Researcher: The target is the ribosomal processing cysteine protease Prp from a Clostridiales bacterium, an enzyme that trims a ribosomal protein. The binder is a designed miniprotein of 80 residues.
Target sequence: MMIQIILLSDKEGLIKEFTVKGHAGYDRPGRDIVCAAVSAVVQTAVIGLTDVAGINVRHFQQDGFLKCALPEINNAEEKKAAGLILDTMLAGLKSIQMGYPNLILIKERKVD
Starting binder sequence: DLRYVIRVLKKFLKLLKKLRKGFVKKANKVLDDLDDDEKEEKDEVEDAKNFGAPAFDIAIDHLSKNLEKLEKELEEAEAS

Predicted starting complex, target first:
């Protein structure tokens, strides 16, 4: 069973939506720690968007499933802040994946 | 302008550093809760800790370098 992380970016490279699934229900302590790391990185990015940057993201969460979507952002400074927060999230997730390539699958897609 | 972006990212950097500390604390708590005869499980958590902490350091470094670039851009804009 793998943790799947799917990111949708626009043609400018801004991550506009991401989905994380399969990050719950493990019974081995080492796998639980990896799942906790993925969850913490993702949730910190959501807090960064909502509470720090003041961006009203839409998100839905249940056991082992999280989906987050950015609203239309017209302000250039908010767009830049959101982009850097999400790029940082992705860098962290890719680094975790490098240690656990058989547990974590990251898919990056462009949408138009 | 750039002041807003820099202010947001500095606060986010603080959150990432707290996240790293929280991850290490959680891993250590799990290790403390495992029994002496659970060596394989302890080794798995030790490995996760030893890979996970540097992963957060990579993200923190990435953000810190972008902040340095933005601060230099702000200095140049204000000097013009």
């Amino acid at each position: 069973m793998m943790i799947q992380i799917i990111l949708l970016s626009d043609k400018e490279g801004l991550i506009k939506e991401f989905t994380v699934k399969g990050h719950a229900g493990y019974d081995r302590p080492g796998r639980d720690i990896v799942c906790a790391a993925v969850s913490a990185v993702v949730q910190t990015a959501v807090i960064g968007l909502t509470d720090v940057a003041g961006i009203n993201v839409r998100h839905f969460q249940q056991d082992g499933f999280l989906k987050c979507a950015l609203p239309e952002i017209n302000n250039a400074e908010e767009k830049k802040a959101a982009g850097l927060i999400l790029d940082t999230m992705l860098a962290g997730l890719k680094s975790i994946q490098m240690g656990y390539p058989n547990l974590i699958l990251i898919k990056e897609r462009k949408v138009d | 302008d750039l002041r807003y972006v820099i202010r947001v990212l500095k606060k986010f950097l603080k959150l990432l550093k707290k996240l790293r500390k929280g991850f290490v604390k959680k891993a250590n708590k799990v290790l403390d809760d495992l029994d002496d005869d659970e060596k394989e499980e302890k080794d798995e958590v030790e490995d996760a800790k030893n890979f996970g902490a540097p992963a957060f350091d990579i993200a923190i470094d990435h953000l810190s370098k972008n902040l340095e670039k933005l601060e230099k851009e702000l200095e140049e804009a204000e000097a013009s």
What does the site on the target look like?

Modeller: It is mostly two helical stretches of the target. One runs from Pro29 to Ala53 and is largely small and greasy, with Ile33, Ala36, Ala37, Ala40, Val41 and Val52. The other runs from Glu77 to Gly99 and mixes nonpolar residues such as Ala81, Leu84, Ile85 and Ile96 with the acidic Glu77, Glu78 and Asp87. Arg28 and Tyr100 sit in loops at the edge. The binder lays two helices of its own across this surface. Its Phe12, Phe23 and Phe56 supply much of the greasy contact, and its Glu44 forms a salt bridge with target Arg28. Every binding label here derives from scores on predicted structures, so the shapes and the outcomes are both computed, not measured.

Researcher: The first step makes two edits, Leu15His on the binder's first helix and Phe51Trp on its second. What do the old residues touch?

Modeller: Leu15 only grazes target Thr44, Ile47 and Val52, while Phe51 rests on Gly99. With both edits in, predicted binding is unchanged, so neither is carried forward. His15 still has only light contact, with Thr44 and Val52. Trp51 keeps Gly99 and adds Tyr100, but binder Phe12 loses Gly48. Trp51 is still a large aromatic, which may be why so little shifts.

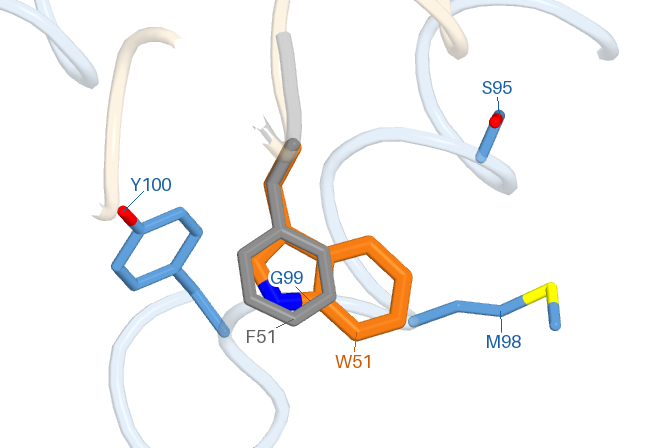
Phe51Trp in close-up, with the old side chain gray, the new one orange and target residues Ser95, Met98, Gly99 and Tyr100 blue. Only one of the repeated predictions is pictured each time, with dashes for its possible hydrogen bonds; only those that persist from model to model count as bonds in the text.

Researcher: The next step is a single edit, His62Tyr, on the second helix. What is His62 doing?

Modeller: Very little: it just reaches target Thr88. Computed binding goes up by a large margin with the edit, and Tyr62 becomes part of the best design so far. The new ring lies against target Asp87, Thr88 and Ala91. A likely reason is that the larger aromatic side chain covers a patch that histidine leaves mostly open.

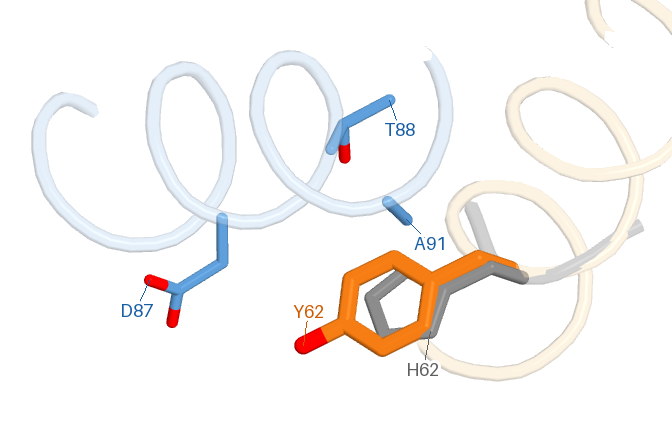
His62Tyr in close-up, with target residues Asp87, Thr88 and Ala91.

Researcher: Close by on the same helix, what about Ala59Arg?

Modeller: Ala59 makes slight contact with target Thr88 and Gly92. Putting arginine there leaves predicted binding greatly reduced, and alanine stays. Yet Arg59 touches more of the target than alanine does, reaching Val41, Thr88 and Gly92. Elsewhere, binder Val5 loses Ala81, and Ala55 loses Ser95 and Ile96. Probably the long, charged side chain is too bulky for this spot and costs neighbouring contacts.

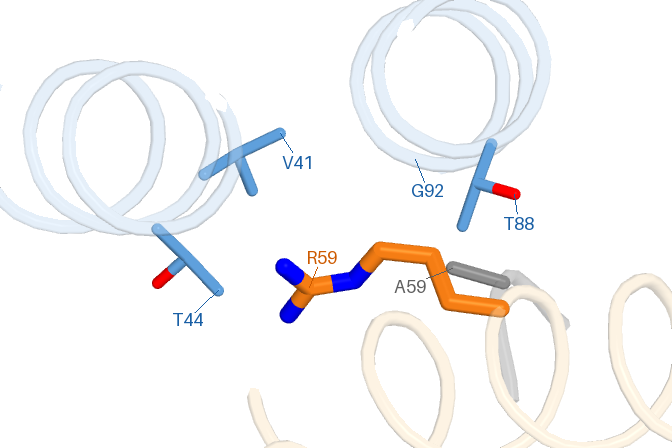
Ala59Arg in close-up, with target residues Val41, Thr44, Thr88 and Gly92.

Researcher: The next step swaps character at two places on the first helix: Leu9Lys and Lys11Ile.

Modeller: Leu9 packs against target Leu84, and Lys11 lies along target Val52. Computed binding goes down sharply with the pair, so both old residues stay. The prediction gives no trustworthy placement for this variant, so its new contacts can't be described. One plausible cause is the loss of a greasy side chain facing Leu84, but the two edits come together and the blame can't be divided.

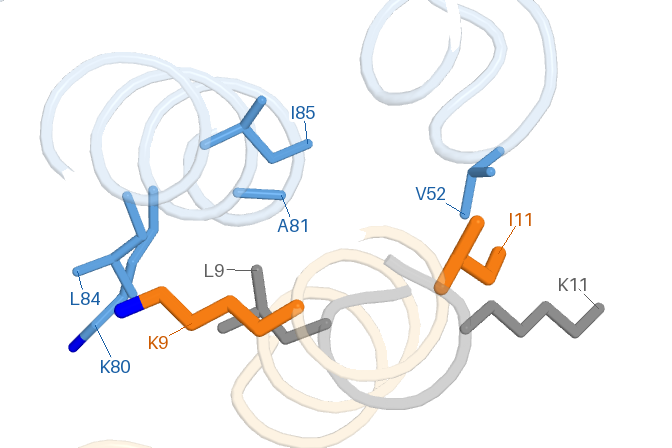
Leu9Lys and Lys11Ile, laid onto the earlier design's pose, with target residues Val52, Lys80, Ala81, Leu84 and Ile85.

Researcher: Still on the first helix, the next step combines Tyr4Trp and Leu19Asn. What do those two do beforehand?

Modeller: Tyr4 packs on target Glu77 and Glu78, and its side chain hydrogen-bonds to the backbone of Ala53. Leu19 rests on target Ala40. Together the edits bring a large improvement in predicted binding, and both join the best design so far. Trp4 gives up the hydrogen bond but packs on Ala53, Glu77, Glu78 and Ala81. Asn19 hydrogen-bonds to target Thr44. Trp4's broader nonpolar surface may help, though this step alone can't say which edit matters.

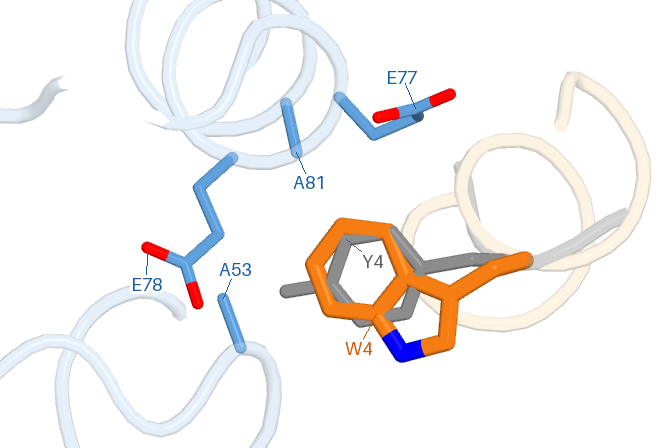
Tyr4Trp in close-up, with target residues Ala53, Glu77, Glu78 and Ala81.

Researcher: Now two small residues on the second helix grow: Ala48Phe and Gly52Met.

Modeller: Ala48 sits against target Ile33, and its backbone hydrogen-bonds to Tyr100. Gly52 has a faint contact with Ala37. With both enlarged, predicted binding is reduced, and the small residues are kept. Phe48 covers Ile33, Ala36 and Ala37, and Met52 packs on Ala37, but the hydrogen bond to Tyr100 is gone. On the first helix, Trp4 loses Ala53, Lys26 loses Ala36 and Ala27 loses Ile33. It looks as though the added bulk disturbs how the helices settle, though the step doesn't show which edit is at fault.

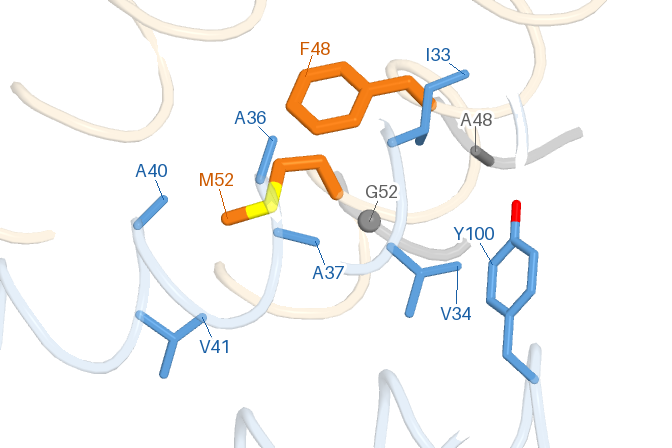
Ala48Phe and Gly52Met in close-up, with target residues Ile33, Val34, Ala36, Ala37, Ala40, Val41 and Tyr100.

Researcher: Next is Pro54Lys, also on the second helix. Does Pro54 matter to the interface?

Modeller: Its only contact is a light one with target Ser95. Even so, the edit improves predicted binding, plainly though not hugely, and Lys54 is carried forward. Lys54 touches Ser95 just as lightly, and the one gain is that binder Ala59 now packs on Thr88. The contacts don't really explain the result. Proline is generally a poor fit within a helix, so the benefit may lie in the binder's own fold.

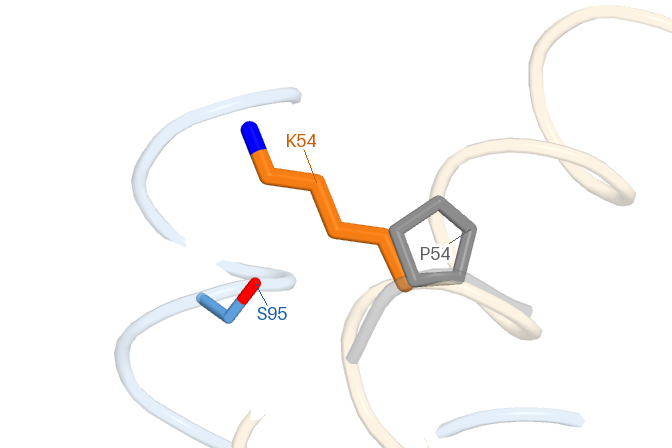
Pro54Lys in close-up, with target residue Ser95.

Researcher: The following step pairs Leu34Asn, in the loop between the helices, with Ala59Val.

Modeller: Leu34 just brushes target Pro29, and Ala59 packs on Thr88. Computed binding goes down with the two edits, and neither is kept. Asn34 has no lasting contact with the target, while Val59 holds Thr88 and adds Ala91. Away from the edits, binder Glu40 loses its salt bridge with Arg28, Val45 loses Ile33 and Ile58 loses Ala91. Extra bulk at position 59 could again be part of the trouble, but the loop edit may share it.

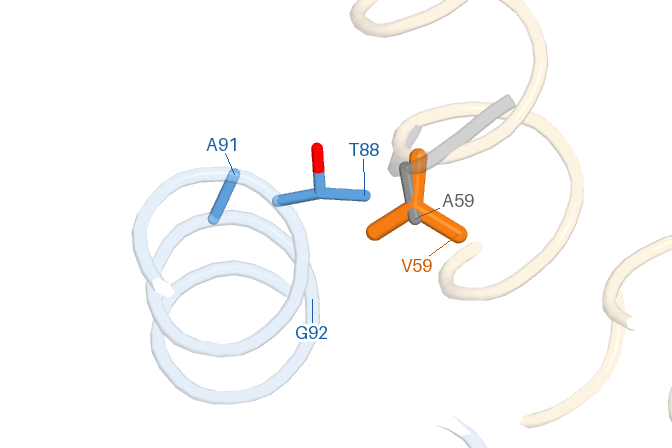
Ala59Val in close-up, with target residues Thr88, Ala91 and Gly92.

Researcher: Phe12 looks central on the first helix. What about Phe12Val?

Modeller: Phe12 spans target Thr44, Ala45, Gly48, Ile85 and Thr88. For all that contact, trimming it leaves predicted binding about the same, and phenylalanine stays in the best design so far. Val12 packs on just Val52 and Ile85, while binder Leu9 picks up Ile85. Valine is smaller but still nonpolar, which may be enough here.

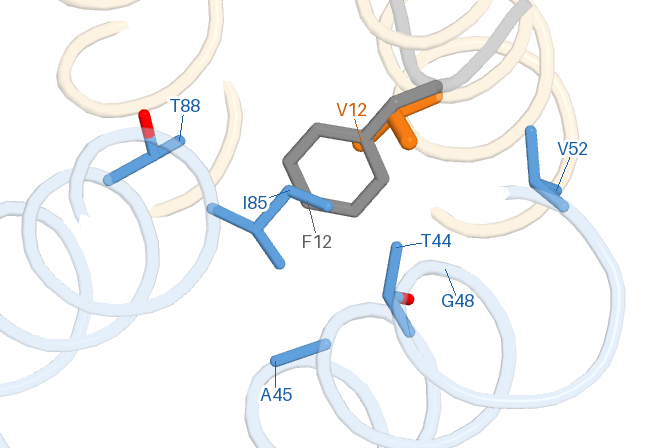
Phe12Val in close-up, with target residues Thr44, Ala45, Gly48, Val52, Ile85 and Thr88.

Researcher: Two more edits on that helix come together: Val8Lys and Leu15Ala.

Modeller: Val8 packs on target Val52 and Ala53, and Leu15 on Thr44 and Ile47. The pair makes no real difference to computed binding, so it is not adopted. Lys8 still lies on Val52, and its side chain hydrogen-bonds to that residue's backbone. Ala15 keeps only a faint touch on Thr44, and Trp4 loses Ala81. The hydrogen bond from Lys8 may make up for some of the lost greasy contact.

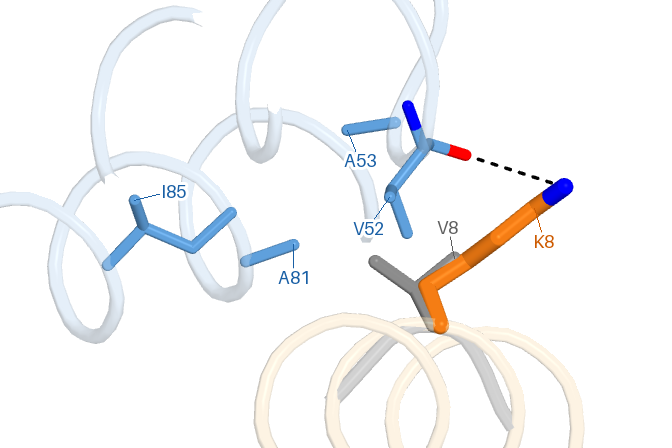
Val8Lys in close-up, with target residues Val52, Ala53, Ala81 and Ile85.

Researcher: The next step restores leucine at position 19, Asn19Leu, and adds Ile58Val on the second helix.

Modeller: Asn19 hydrogen-bonds to target Thr44, and Ile58 packs on Ala91 and Ser95. Predicted binding holds steady, and the best design so far keeps Asn19 and Ile58. Leu19 packs on Thr44 without the hydrogen bond, and Val58 has the same partners as isoleucine. Apparently a nonpolar contact with Thr44 serves about as well as a polar one. That hints that Trp4 accounts for most of the earlier gain, though Ile58Val is mixed in here.

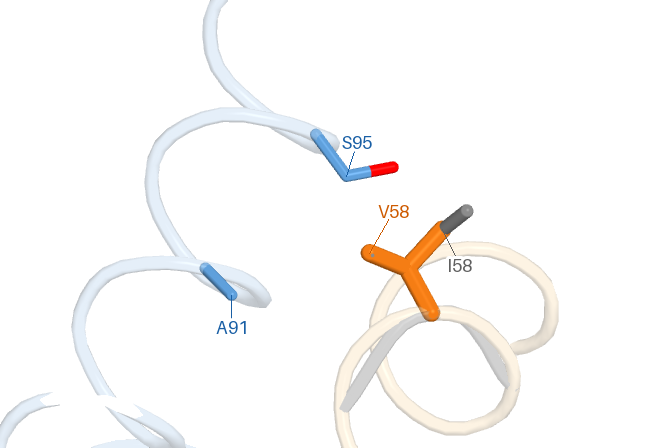
Ile58Val in close-up, with target residues Ala91 and Ser95.

Researcher: Ile58Val then comes back with a different partner, Leu63Ser.

Modeller: Ile58 is still on Ala91 and Ser95, and Leu63 only skims target Thr88. Once more, computed binding is level with before, and neither edit is taken up. Val58 keeps both partners and Ser63 stays just as marginal, though Ala59 loses Thr88. Valine and isoleucine are both branched and greasy, which probably explains the easy exchange at 58.

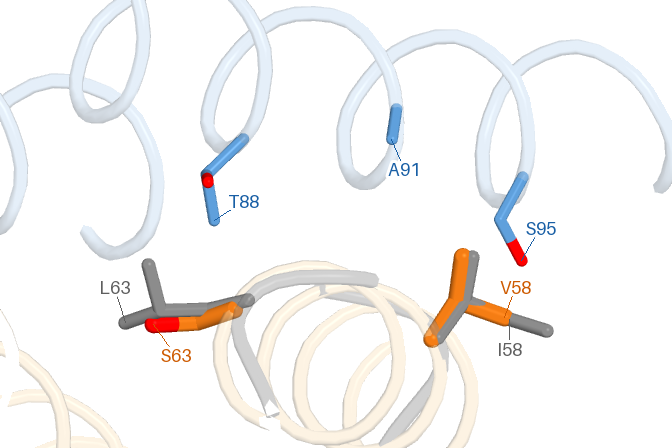
Ile58Val and Leu63Ser in close-up, with target residues Thr88, Ala91 and Ser95.

Researcher: What about a much larger side chain at position 55, Ala55Tyr?

Modeller: Ala55 packs on target Gly92 and Ile96. The tyrosine leaves predicted binding far lower, and alanine remains. Tyr55 does make new contacts: it packs on Ser95 and Ile96, and its side chain hydrogen-bonds to the backbone of Ser95. But Gly92 is lost, Ile58 drops Ala91 and Ala59 drops Thr88. The ring is probably too big for a place where alanine fits closely, and one hydrogen bond doesn't repay that.

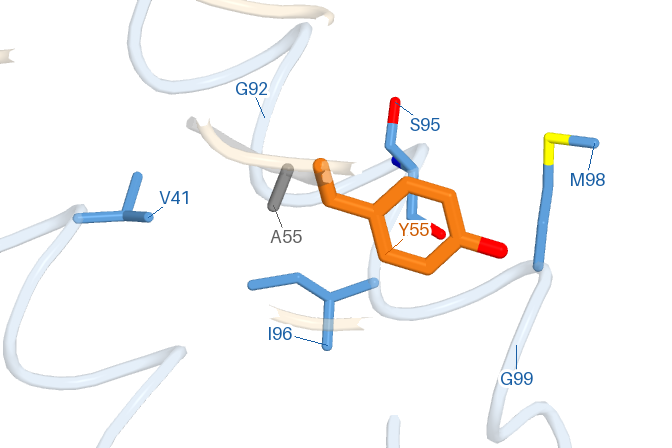
Ala55Tyr in close-up, with target residues Val41, Gly92, Ser95, Ile96, Met98 and Gly99.

Researcher: Further along the second helix, the next edit is Leu70Met.

Modeller: Leu70 is only marginally in touch with target Lys80 and Leu84. The swap has no clear effect on predicted binding, and leucine stays. Met70 packs on Lys80, as does binder Leu2, and Leu9 gains Ile85, while Lys26 loses Ala36. Exchanging one flexible nonpolar side chain for another likely changes little at this fringe.

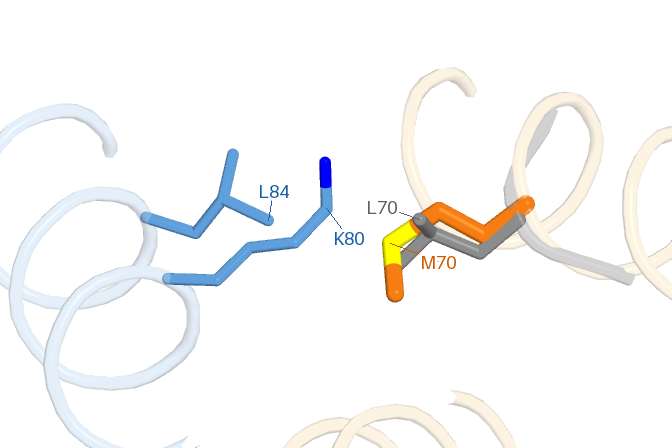
Leu70Met in close-up, with target residues Lys80 and Leu84.

Researcher: Tyr62 came in early on. Does it need its hydroxyl? The edit is Tyr62Phe.

Modeller: Tyr62 packs on target Asp87, Thr88 and Ala91. Without the hydroxyl, computed binding stays where it is, and tyrosine is retained. Phe62 packs on the same three residues. The aromatic ring seems to do the work at this position.

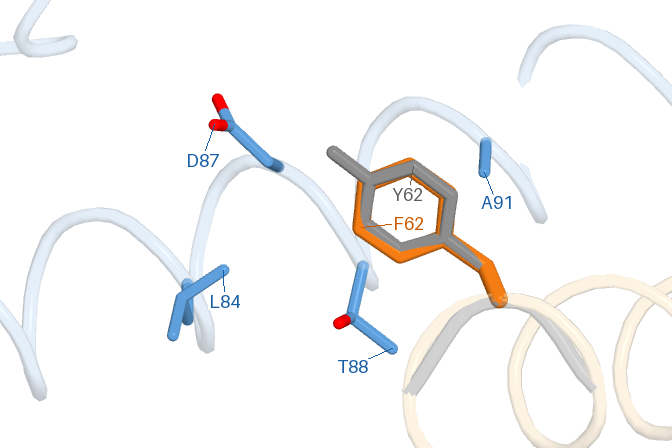
Tyr62Phe in close-up, with target residues Leu84, Asp87, Thr88 and Ala91.

Researcher: And Lys26Tyr, on the first helix?

Modeller: Lys26 lies against target Ala36. Predicted binding is again unchanged, so lysine stays. Tyr26 covers Ile33 as well as Ala36, and binder Ala48 gains Gly30. Lysine's long carbon chain may already give this spot most of the nonpolar cover it can use.

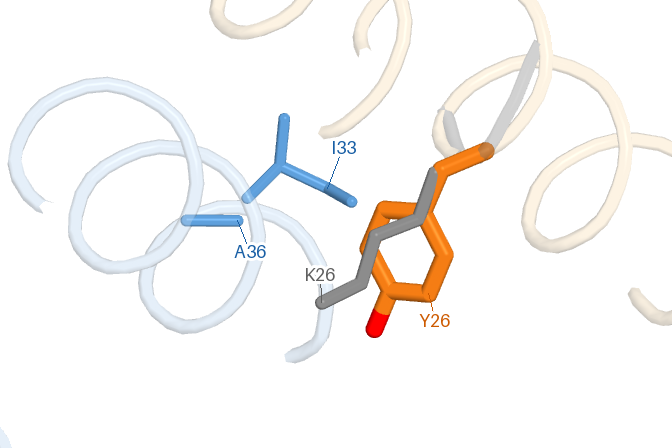
Lys26Tyr in close-up, with target residues Ile33 and Ala36.

Researcher: Which design stands as the overall best?

Modeller: The one carrying His62Tyr, Tyr4Trp, Leu19Asn and Pro54Lys. Its predicted binding is far better than the starting design's, and its modelled interface is confident.
Final binder sequence: DLRWVIRVLKKFLKLLKKNRKGFVKKANKVLDDLDDDEKEEKDEVEDAKNFGAKAFDIAIDYLSKNLEKLEKELEEAEAS

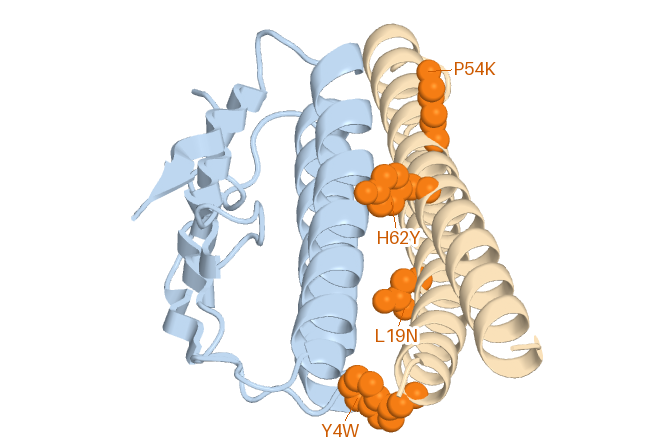
The whole final complex, target pale blue and binder pale orange, with the side chains that differ from the start as orange spheres.

Researcher: So what does this target want from a binder?

Modeller: The predictions favor broad aromatic cover at two places. Position 62 wants a ring over Asp87, Thr88 and Ala91, and tyrosine and phenylalanine serve equally. Position 4 seems to want tryptophan over Ala53, Glu77, Glu78 and Ala81, though it arrives together with Asn19.

They also favor small residues where the second helix lies close to the target. Position 55 should stay alanine, and so should 59, where arginine does badly and valine, tested alongside a loop edit, does no better than alanine. Positions 48 and 52 probably belong with them, but they are enlarged only as a pair. New contacts don't make up for bulk at these places.

On the first helix, keeping Leu9 against Leu84 and Lys11 along Val52 looks prudent, since swapping their character together is costly. Other positions are forgiving: 12 accepts valine, 26 accepts tyrosine, and 58 appears to accept valine. Lysine at 8 and leucine at 19 also pass, each tested only in a pair. Lys54 is favored over proline for reasons the contacts don't show. Finally, Glu40 and Glu44 pair with Arg28 in the final model, so acidic residues are a sensible choice there, though neither is tested by an edit.